The target was a thioredoxin-like fold domain-containing protein from the Parcubacteria group.

Target sequence: MITIQFVTVPGCHECAKAKKIFEELKPQYPEMQITEIDVTSPEGMTLVQKYGIFSSPGIIVNGELFSTGALKKDEFIKKLDELRK

Starting nanobody, numbered sequentially: QVQLQESGGGLVQPGGSLRLSCAASGFADSDYIISWVRQAPGEGREWVSYISWSRGPQYYADSVKGRFTIARDNVKNTLYLLMDSLKSDDTAVYYCARMSLWPADPGSYRLTYVWGQGTQVTVSS

Predicted complex (target, then binder):
Amino acid sequence: MITIQFVTVPGCHECAKAKKIFEELKPQYPEMQITEIDVTSPEGMTLVQKYGIFSSPGIIVNGELFSTGALKKDEFIKKLDELRK
Amino acid sequence: QVQLQESGGGLVQPGGSLRLSCAASGFADSDYIISWVRQAPGEGREWVSYISWSRGPQYYADSVKGRFTIARDNVKNTLYLLMDSLKSDDTAVYYCARMSLWPADPGSYRLTYVWGQGTQVTVSS
């Protein structure tokens, strides 16, 4: 199981691009479970502080900060393959 | 540089009222979220209420709904938490926290946050 916390900002173009990448990859990685978290929610504010997220979106994979800002698809796929059993 | 200073805490009887203030200094604005967060001894932080620049009050914790009111005064650059019908469970250090959203690239945002020093609220008979 691969748990992804996806911290977003309303109106964020890079957040929309990351969401599209998740949709493209979901058939190939059905174990991927994505929770979208608005940065303005209590949980979002906690995650920003805990992980030091300084750019939108923030992407946390299995409790570890993976990226902030524009999601790099190839690096994300590599991470998914590493976590796969 | 933003600096936040809380005030207005103190000892109060159950059923009493307090007004907390958070004075901000040292910044020109962008879009931001400003919050009251509390922490009781030995417990984690609880977001009590927050307000966004563009949308107004957006959140009250269930434990404070109907009793607490968040408000801002843009002329004085001050955030308030109006607390009524206080209970012993409201005893905590209350922090003001600000999260700012800055456009960084087309379609991306930079996130920064600042915490105040806290003000103690004690509800005891």

All structures were computer models, and every effect on binding was predicted from them rather than measured.

Following Y50→L + G107→E + Y109→F, predicted affinity stayed about level with that of the starting design, which remained the reference. In CDR2, L50 still lay against target P42 and M45 but lacked the tyrosine's hydrogen bond to the target T40 backbone. In CDR3, E107 kept the backbone bonds to target H13 and E14 and added packing and a hydrogen bond with H13, while F109 preserved the contacts of Y109. Binder W47 also gained a hydrogen bond to target T46, so gains may have offset the loss.

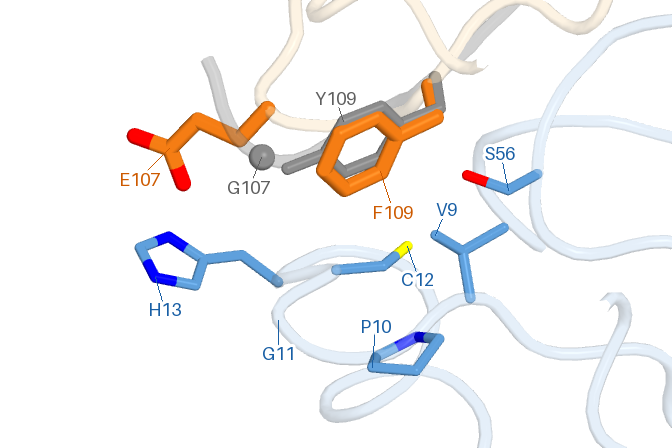
Y109→F and G107→E near target V9, C12, H13 and S56, with old side chains gray, new ones orange and target residues blue. Throughout, dashed lines are the polar contacts of just the one model drawn; the discussion ignores those that don't recur across predictions.

The L111→D variant was expected to bind more weakly than the reference. L111, in CDR3, had sat among target V39, V48, I53 and F54 and formed a backbone hydrogen bond with F54. The variant could not be placed reliably on the target, plausibly because burying a carboxylate in this hydrophobic patch is costly.

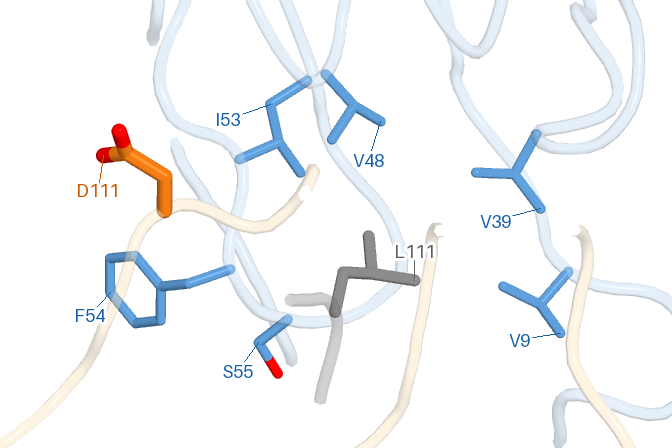
L111→D, overlaid on the reference pose, near target V39, V48, I53 and F54.

With Y109→R, the binder was predicted to hold the target more loosely. Y109 had rested against target V9 and C12 while its backbone bonded to target S56. No dependable binding geometry emerged for the variant, but a flexible, charged side chain was probably a poor replacement for a ring on this nonpolar surface.

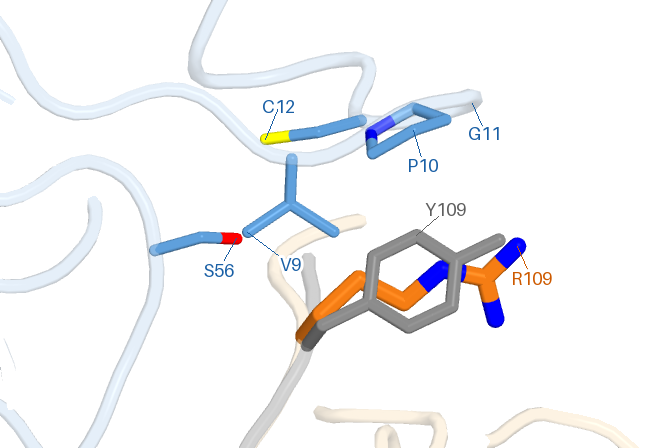
Y109→R beside target V9, C12 and S56.

P103→R was computed to favor complex formation strongly, and this variant became the reference. The CDR3 proline had made no consistent contact, and the arginine only grazed target G11, too little to explain the gain. Removing proline's backbone constraint may have helped the loop settle against the target.

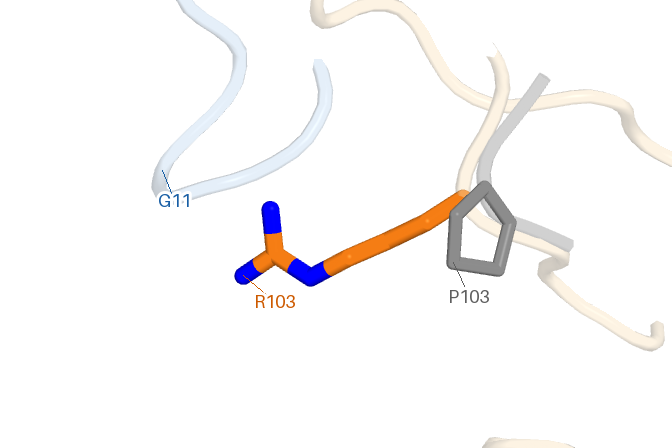
P103→R near target G11.

Swapping in L101→M + Y109→W left a much weaker predicted binder than the new reference. In CDR3, L101 and Y109 had both contacted target V9, with Y109 also meeting target C12 and bonding through its backbone to target S55 and S56. The longer or bulkier replacements may have crowded this shared site, although the modelled complex was too uncertain to show it.

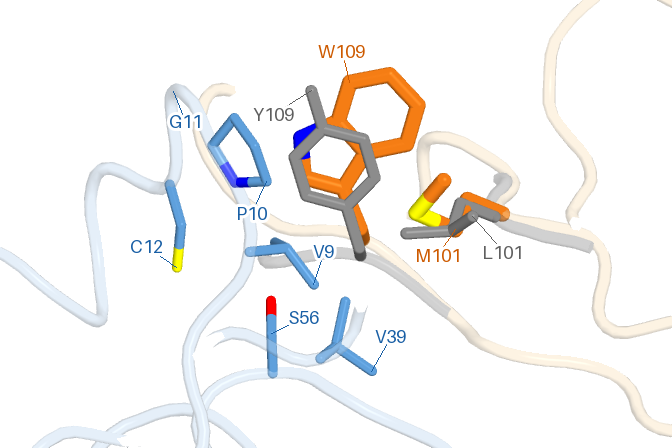
Y109→W and L101→M near target V9, C12, V39 and S56.

Bearing Y109→S, the binder was predicted to bind far less strongly, and its position on the target was unresolved. Serine could in principle make the same backbone bonds to target S55 and S56, so the likelier cost was the loss of the ring covering target V9 and C12.

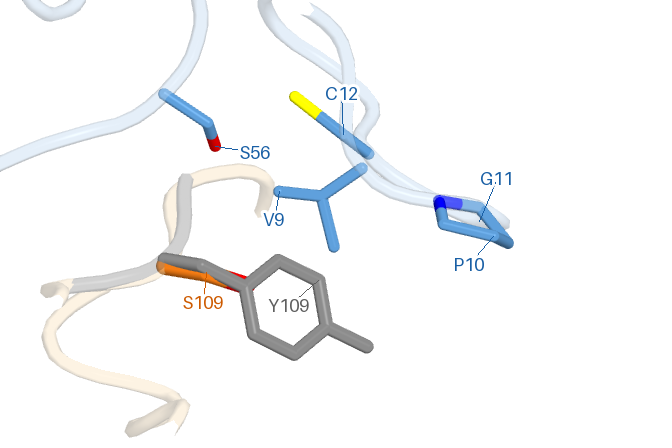
Y109→S beside target V9, C12 and S56.

Following L111→I + Y113→L, predicted affinity increased, and both CDR3 substitutions were carried forward. In the reference, L111 had contacted target V48 and F54. I111 kept these contacts and the F54 backbone bond, and also reached target V39, S55 and S56. L113 retained the tyrosine's contact with target Q49 and added V48, while binder L101 picked up target V39. The aliphatic pair seemed to fit the hydrophobic patch more closely, though neither substitution was tested alone.

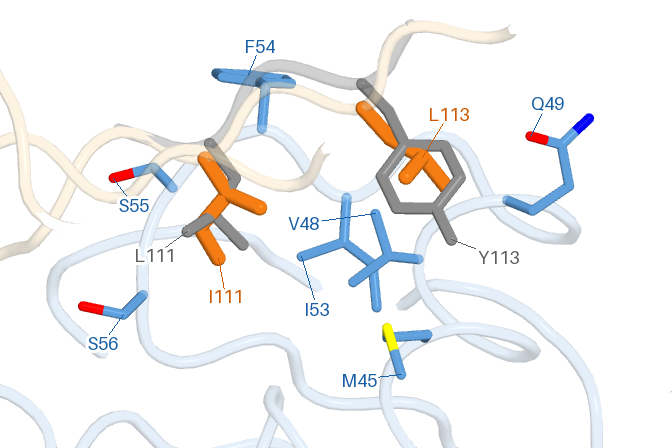
L111→I and Y113→L near target V48, Q49, F54, S55 and S56.

The I33→S + M99→W + I111→R variant was expected to bind far more weakly and yielded no credible arrangement of the complex. I33, in CDR1, had touched target T40, while M99 and I111, in CDR3, had shared target V39 and V48. Added bulk and charge on that nonpolar surface were likely liabilities, but the individual effects could not be separated.

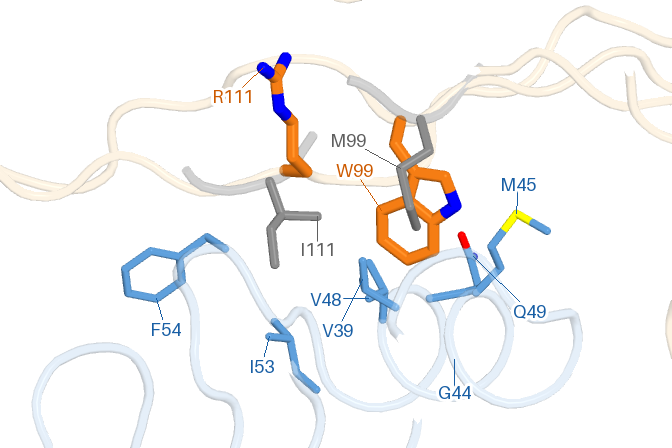
I111→R and M99→W, overlaid on the reference pose, near target V39, M45, V48 and F54.

With P57→I, modelled binding was tighter, and the variant became the reference. The CDR2 proline had lacked a stable contact, whereas isoleucine packed against target T40, which offers a methyl group to a nonpolar partner. This apparently outweighed the loss of a hydrogen bond between binder framework residue W115 and target Q49.

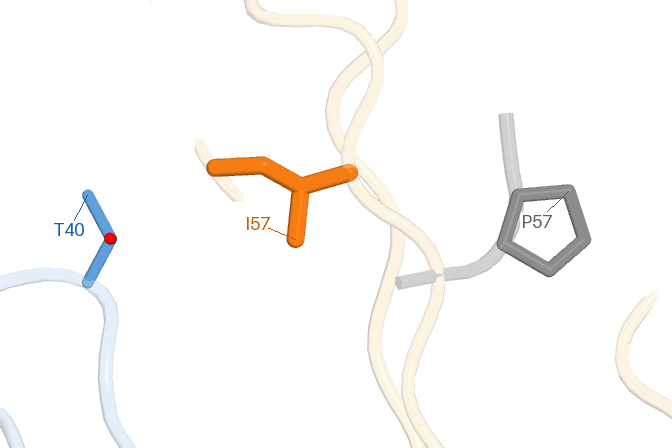
P57→I beside target T40, with the old binder overlaid on the new pose.

A28→T + W53→P + W102→S was predicted to favor complex formation, and all three substitutions entered the reference. These positions, in CDR1, CDR2 and CDR3 respectively, made no persistent contact with the target before or after. The contacts therefore did not explain the gain, which may have arisen indirectly through loop shape.

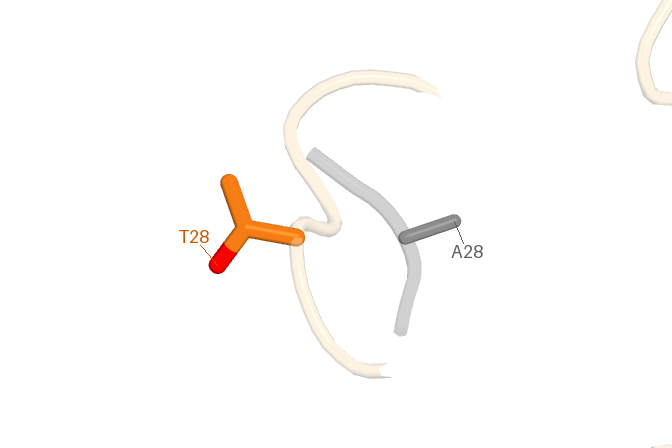
A28→T, with no target residue close enough to be drawn.

Introducing M99→F produced a far weaker predicted binder. Phenylalanine met the same target residues as methionine, V39, M45 and V48, but binder L113 lost its contact with V48. A rigid ring may have fitted poorly where the flexible methionine could adapt, suggesting that hydrophobicity alone was not enough here.

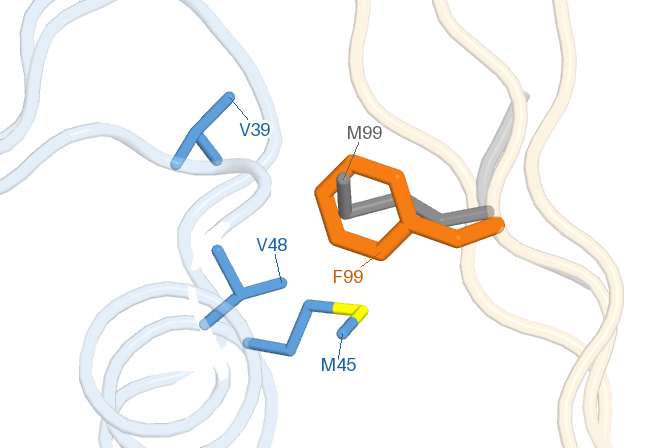
M99→F among target V39, M45 and V48.

Carrying Y50→T + Y109→P + I111→L, the binder was computed to bind much less strongly. T50 lost the hydrogen bond to target T40 and the packing against P42 and M45. P109 still met target V9 and C12 but kept only part of the bonding to S56, consistent with proline's lack of an amide hydrogen. L111 retained only target F54. New contacts from binder S35 and L113 to target M45, and from binder R103 to the target P10 backbone, evidently did not compensate, and binder W47 and I57 also lost packing.

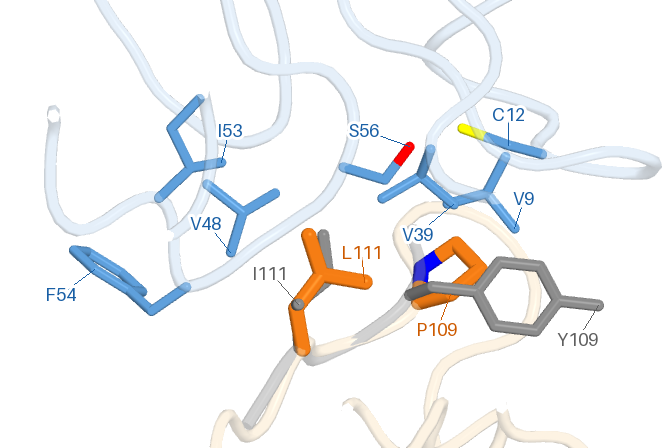
I111→L and Y109→P near target V9, C12, V48, F54 and S56.

Following I33→S + Y109→W, predicted affinity decreased sharply. I33 had packed against target T40 and M45, which the small, polar serine scarcely reached. W109 reproduced the tyrosine's contacts, yet binder Y50 lost its hydrogen bond to T40, and binder I57 and P106 parted from target T40 and E14, respectively. Although binder M99 and I111 each gained packing, either the smaller residue at 33 or the larger ring at 109 may have unsettled the interface.

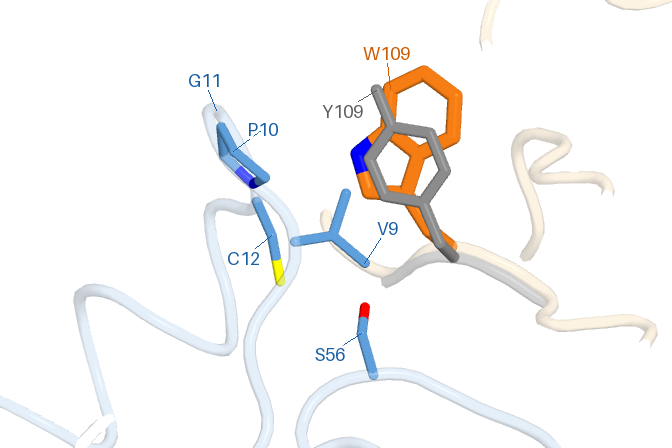
Y109→W beside target V9, C12 and S56.

The I57→Q variant was expected to bind more weakly than the reference. Glutamine replaced packing against target T40 with a hydrogen bond, while binder S108 traded its bond to the target S56 backbone for contact with target E14. The new hydrogen bond, formed in competition with water, was perhaps worth less than the nonpolar contact it replaced.

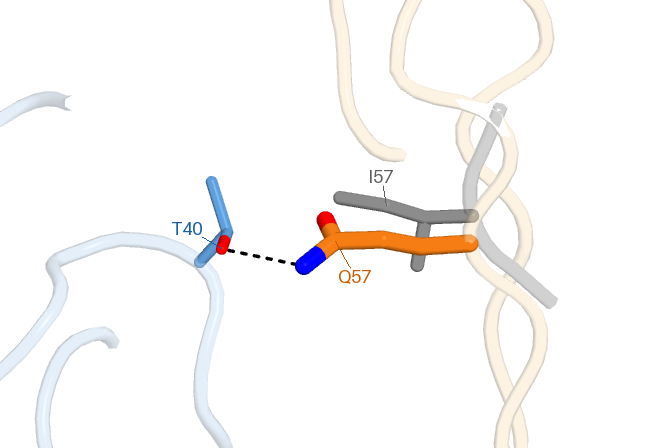
I57→Q beside target T40.

With L101→Q + Y109→L, modelled binding was far looser. Q101 still touched target V9 but no longer V39, whereas L109 kept the tyrosine's partners. Binder I111 gained contact with V9 and V39, but the Y50 hydrogen bond and I57 packing at target T40 disappeared, as did binder P106's contact with target E14. A polar amide and a smaller, nonaromatic side chain probably covered the surface around V9 less well.

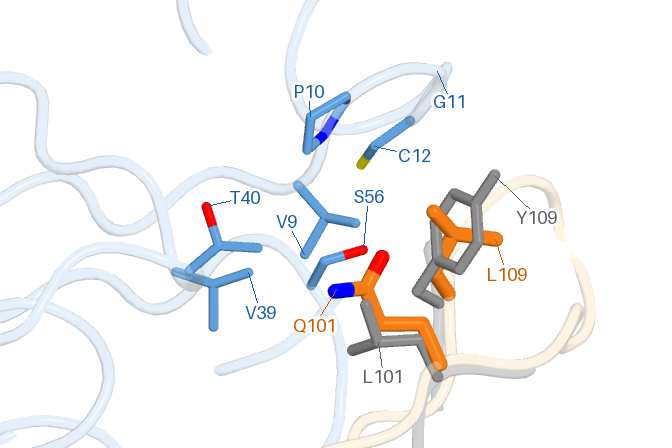
Y109→L and L101→Q near target V9, C12, V39 and S56.

R103→I + Y109→N was predicted to disfavor complex formation strongly. N109 preserved the backbone bonds to target S56 and the contact with V9 but lost C12, and I103 lacked the arginine's glancing contact with target G11. Binder I33 and P106 also lost target M45 and E14, respectively. The backbone bonds thus appeared insufficient on their own, although removing the previously beneficial arginine may have shared the blame with removing the ring.

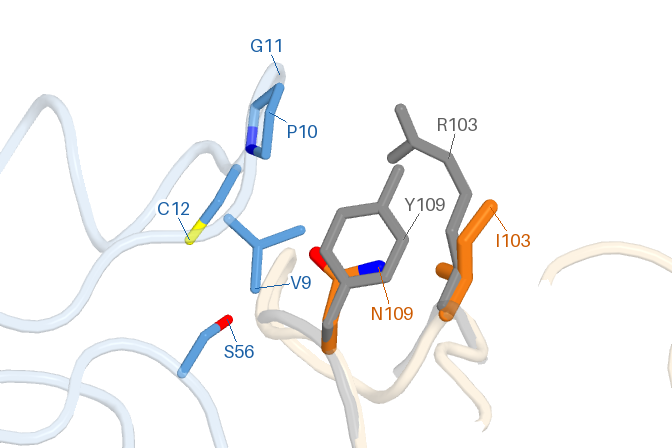
Y109→N and R103→I near target V9, G11, C12 and S56.

Swapping in Y50→V + L101→I + R110→M gave a much weaker predicted binder. The short V50 kept target M45 but lost P42 and the T40 backbone bond, and I101 kept target V9 but lost V39. CDR3 position 110 only brushed target F54 with either side chain. Binder I111 gained V39, while binder I57 and P106 lost their contacts. The pattern pointed to reduced reach at 50 and 101, without isolating either.

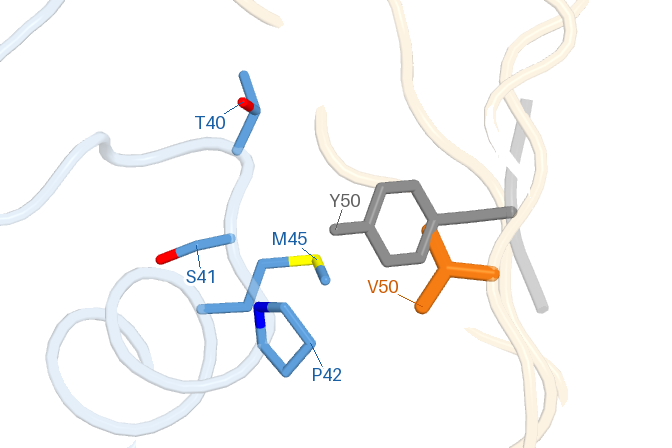
Y50→V near target T40, S41, P42 and M45.

Bearing T28→P + R55→D + S108→T, the binder was expected to bind far less strongly. Position 28 still made no lasting contact. Binder R55, in CDR2, had hydrogen-bonded to the target P10 backbone, whose carbonyl needs a donor that aspartate cannot supply. In CDR3, T108 exchanged the serine's bond to the target S56 backbone for packing against target E14, S56 and G69. Both missing bonds may have mattered, along with packing lost by binder W47, I57 and P106.

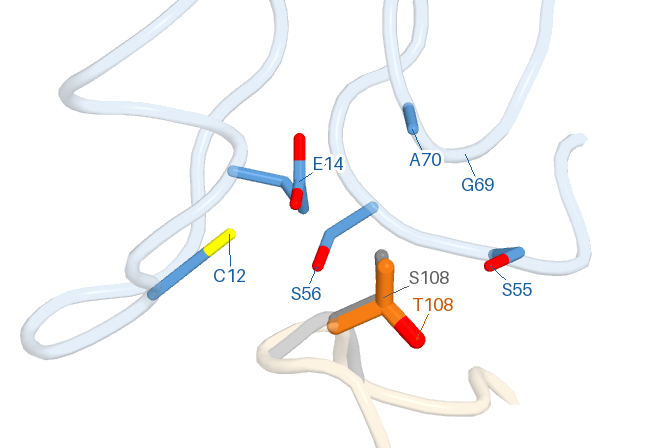
S108→T near target E14, S56 and G69.

Following R55→Y + G107→H + Y109→W, predicted affinity fell steeply. Binder Y55 did not sustain the bond to target P10. H107 kept its backbone bonds to target H13 and E14 and added packing against both, and W109 retained the tyrosine's contacts. Binder W47 switched from packing to hydrogen bonding at target T46, while binder I33 and P106 lost target M45 and E14, respectively. Loss of the arginine, extra bulk in CDR3, or both could have been responsible.

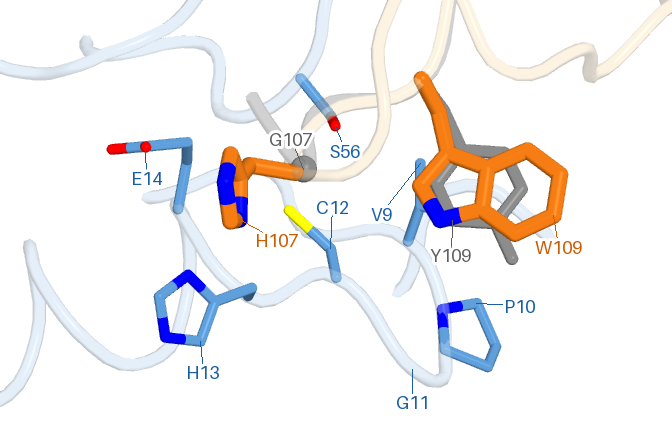
Y109→W and G107→H near target V9, C12, H13, E14 and S56.

The best design overall carried A28→T + W53→P + P57→I + W102→S + P103→R + L111→I + Y113→L. It was predicted to bind far better than the starting design, and its interface was modelled with confidence.

Final sequence: QVQLQESGGGLVQPGGSLRLSCAASGFTDSDYIISWVRQAPGEGREWVSYISPSRGIQYYADSVKGRFTIARDNVKNTLYLLMDSLKSDDTAVYYCARMSLSRADPGSYRITLVWGQGTQVTVSS

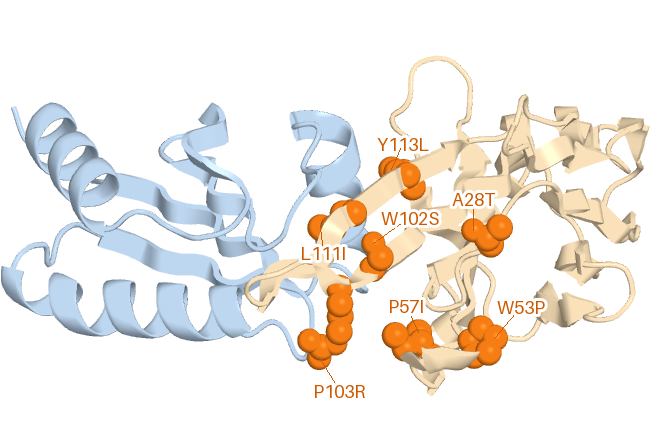
The final complex, with the target pale blue, the binder pale orange and side chains that differ from the start as orange spheres.

Overall, the predictions favored a CDR3 whose backbone bonded to the target through G107 (to target H13 and E14), Y109 (to target S56) and I111 (to target F54), with closely fitted side chains alongside. Position 109 was best served by tyrosine over target V9 and C12, and phenylalanine, tested only in combination, was the sole replacement tolerated. The hydrophobic surface formed by target V9, V39, M45, V48 and F54 suited a flexible methionine at binder position 99 and aliphatic residues at 101, 111 and 113. Around target T40, P42 and M45, the favored binder residues were I33, Y50 and I57, though leucine at 50 was tolerated in one combination. Arginine at 103 gave a large predicted gain despite minimal contact, and binder R55 and S108 appeared worth keeping as hydrogen-bond partners for the target backbone. The predictions argued against charge at 111, small or charged residues at 109, aromatic bulk at 99 and glutamine at 57, and, from combined substitutions only, against tryptophan at 109 and short side chains at 33 and 50.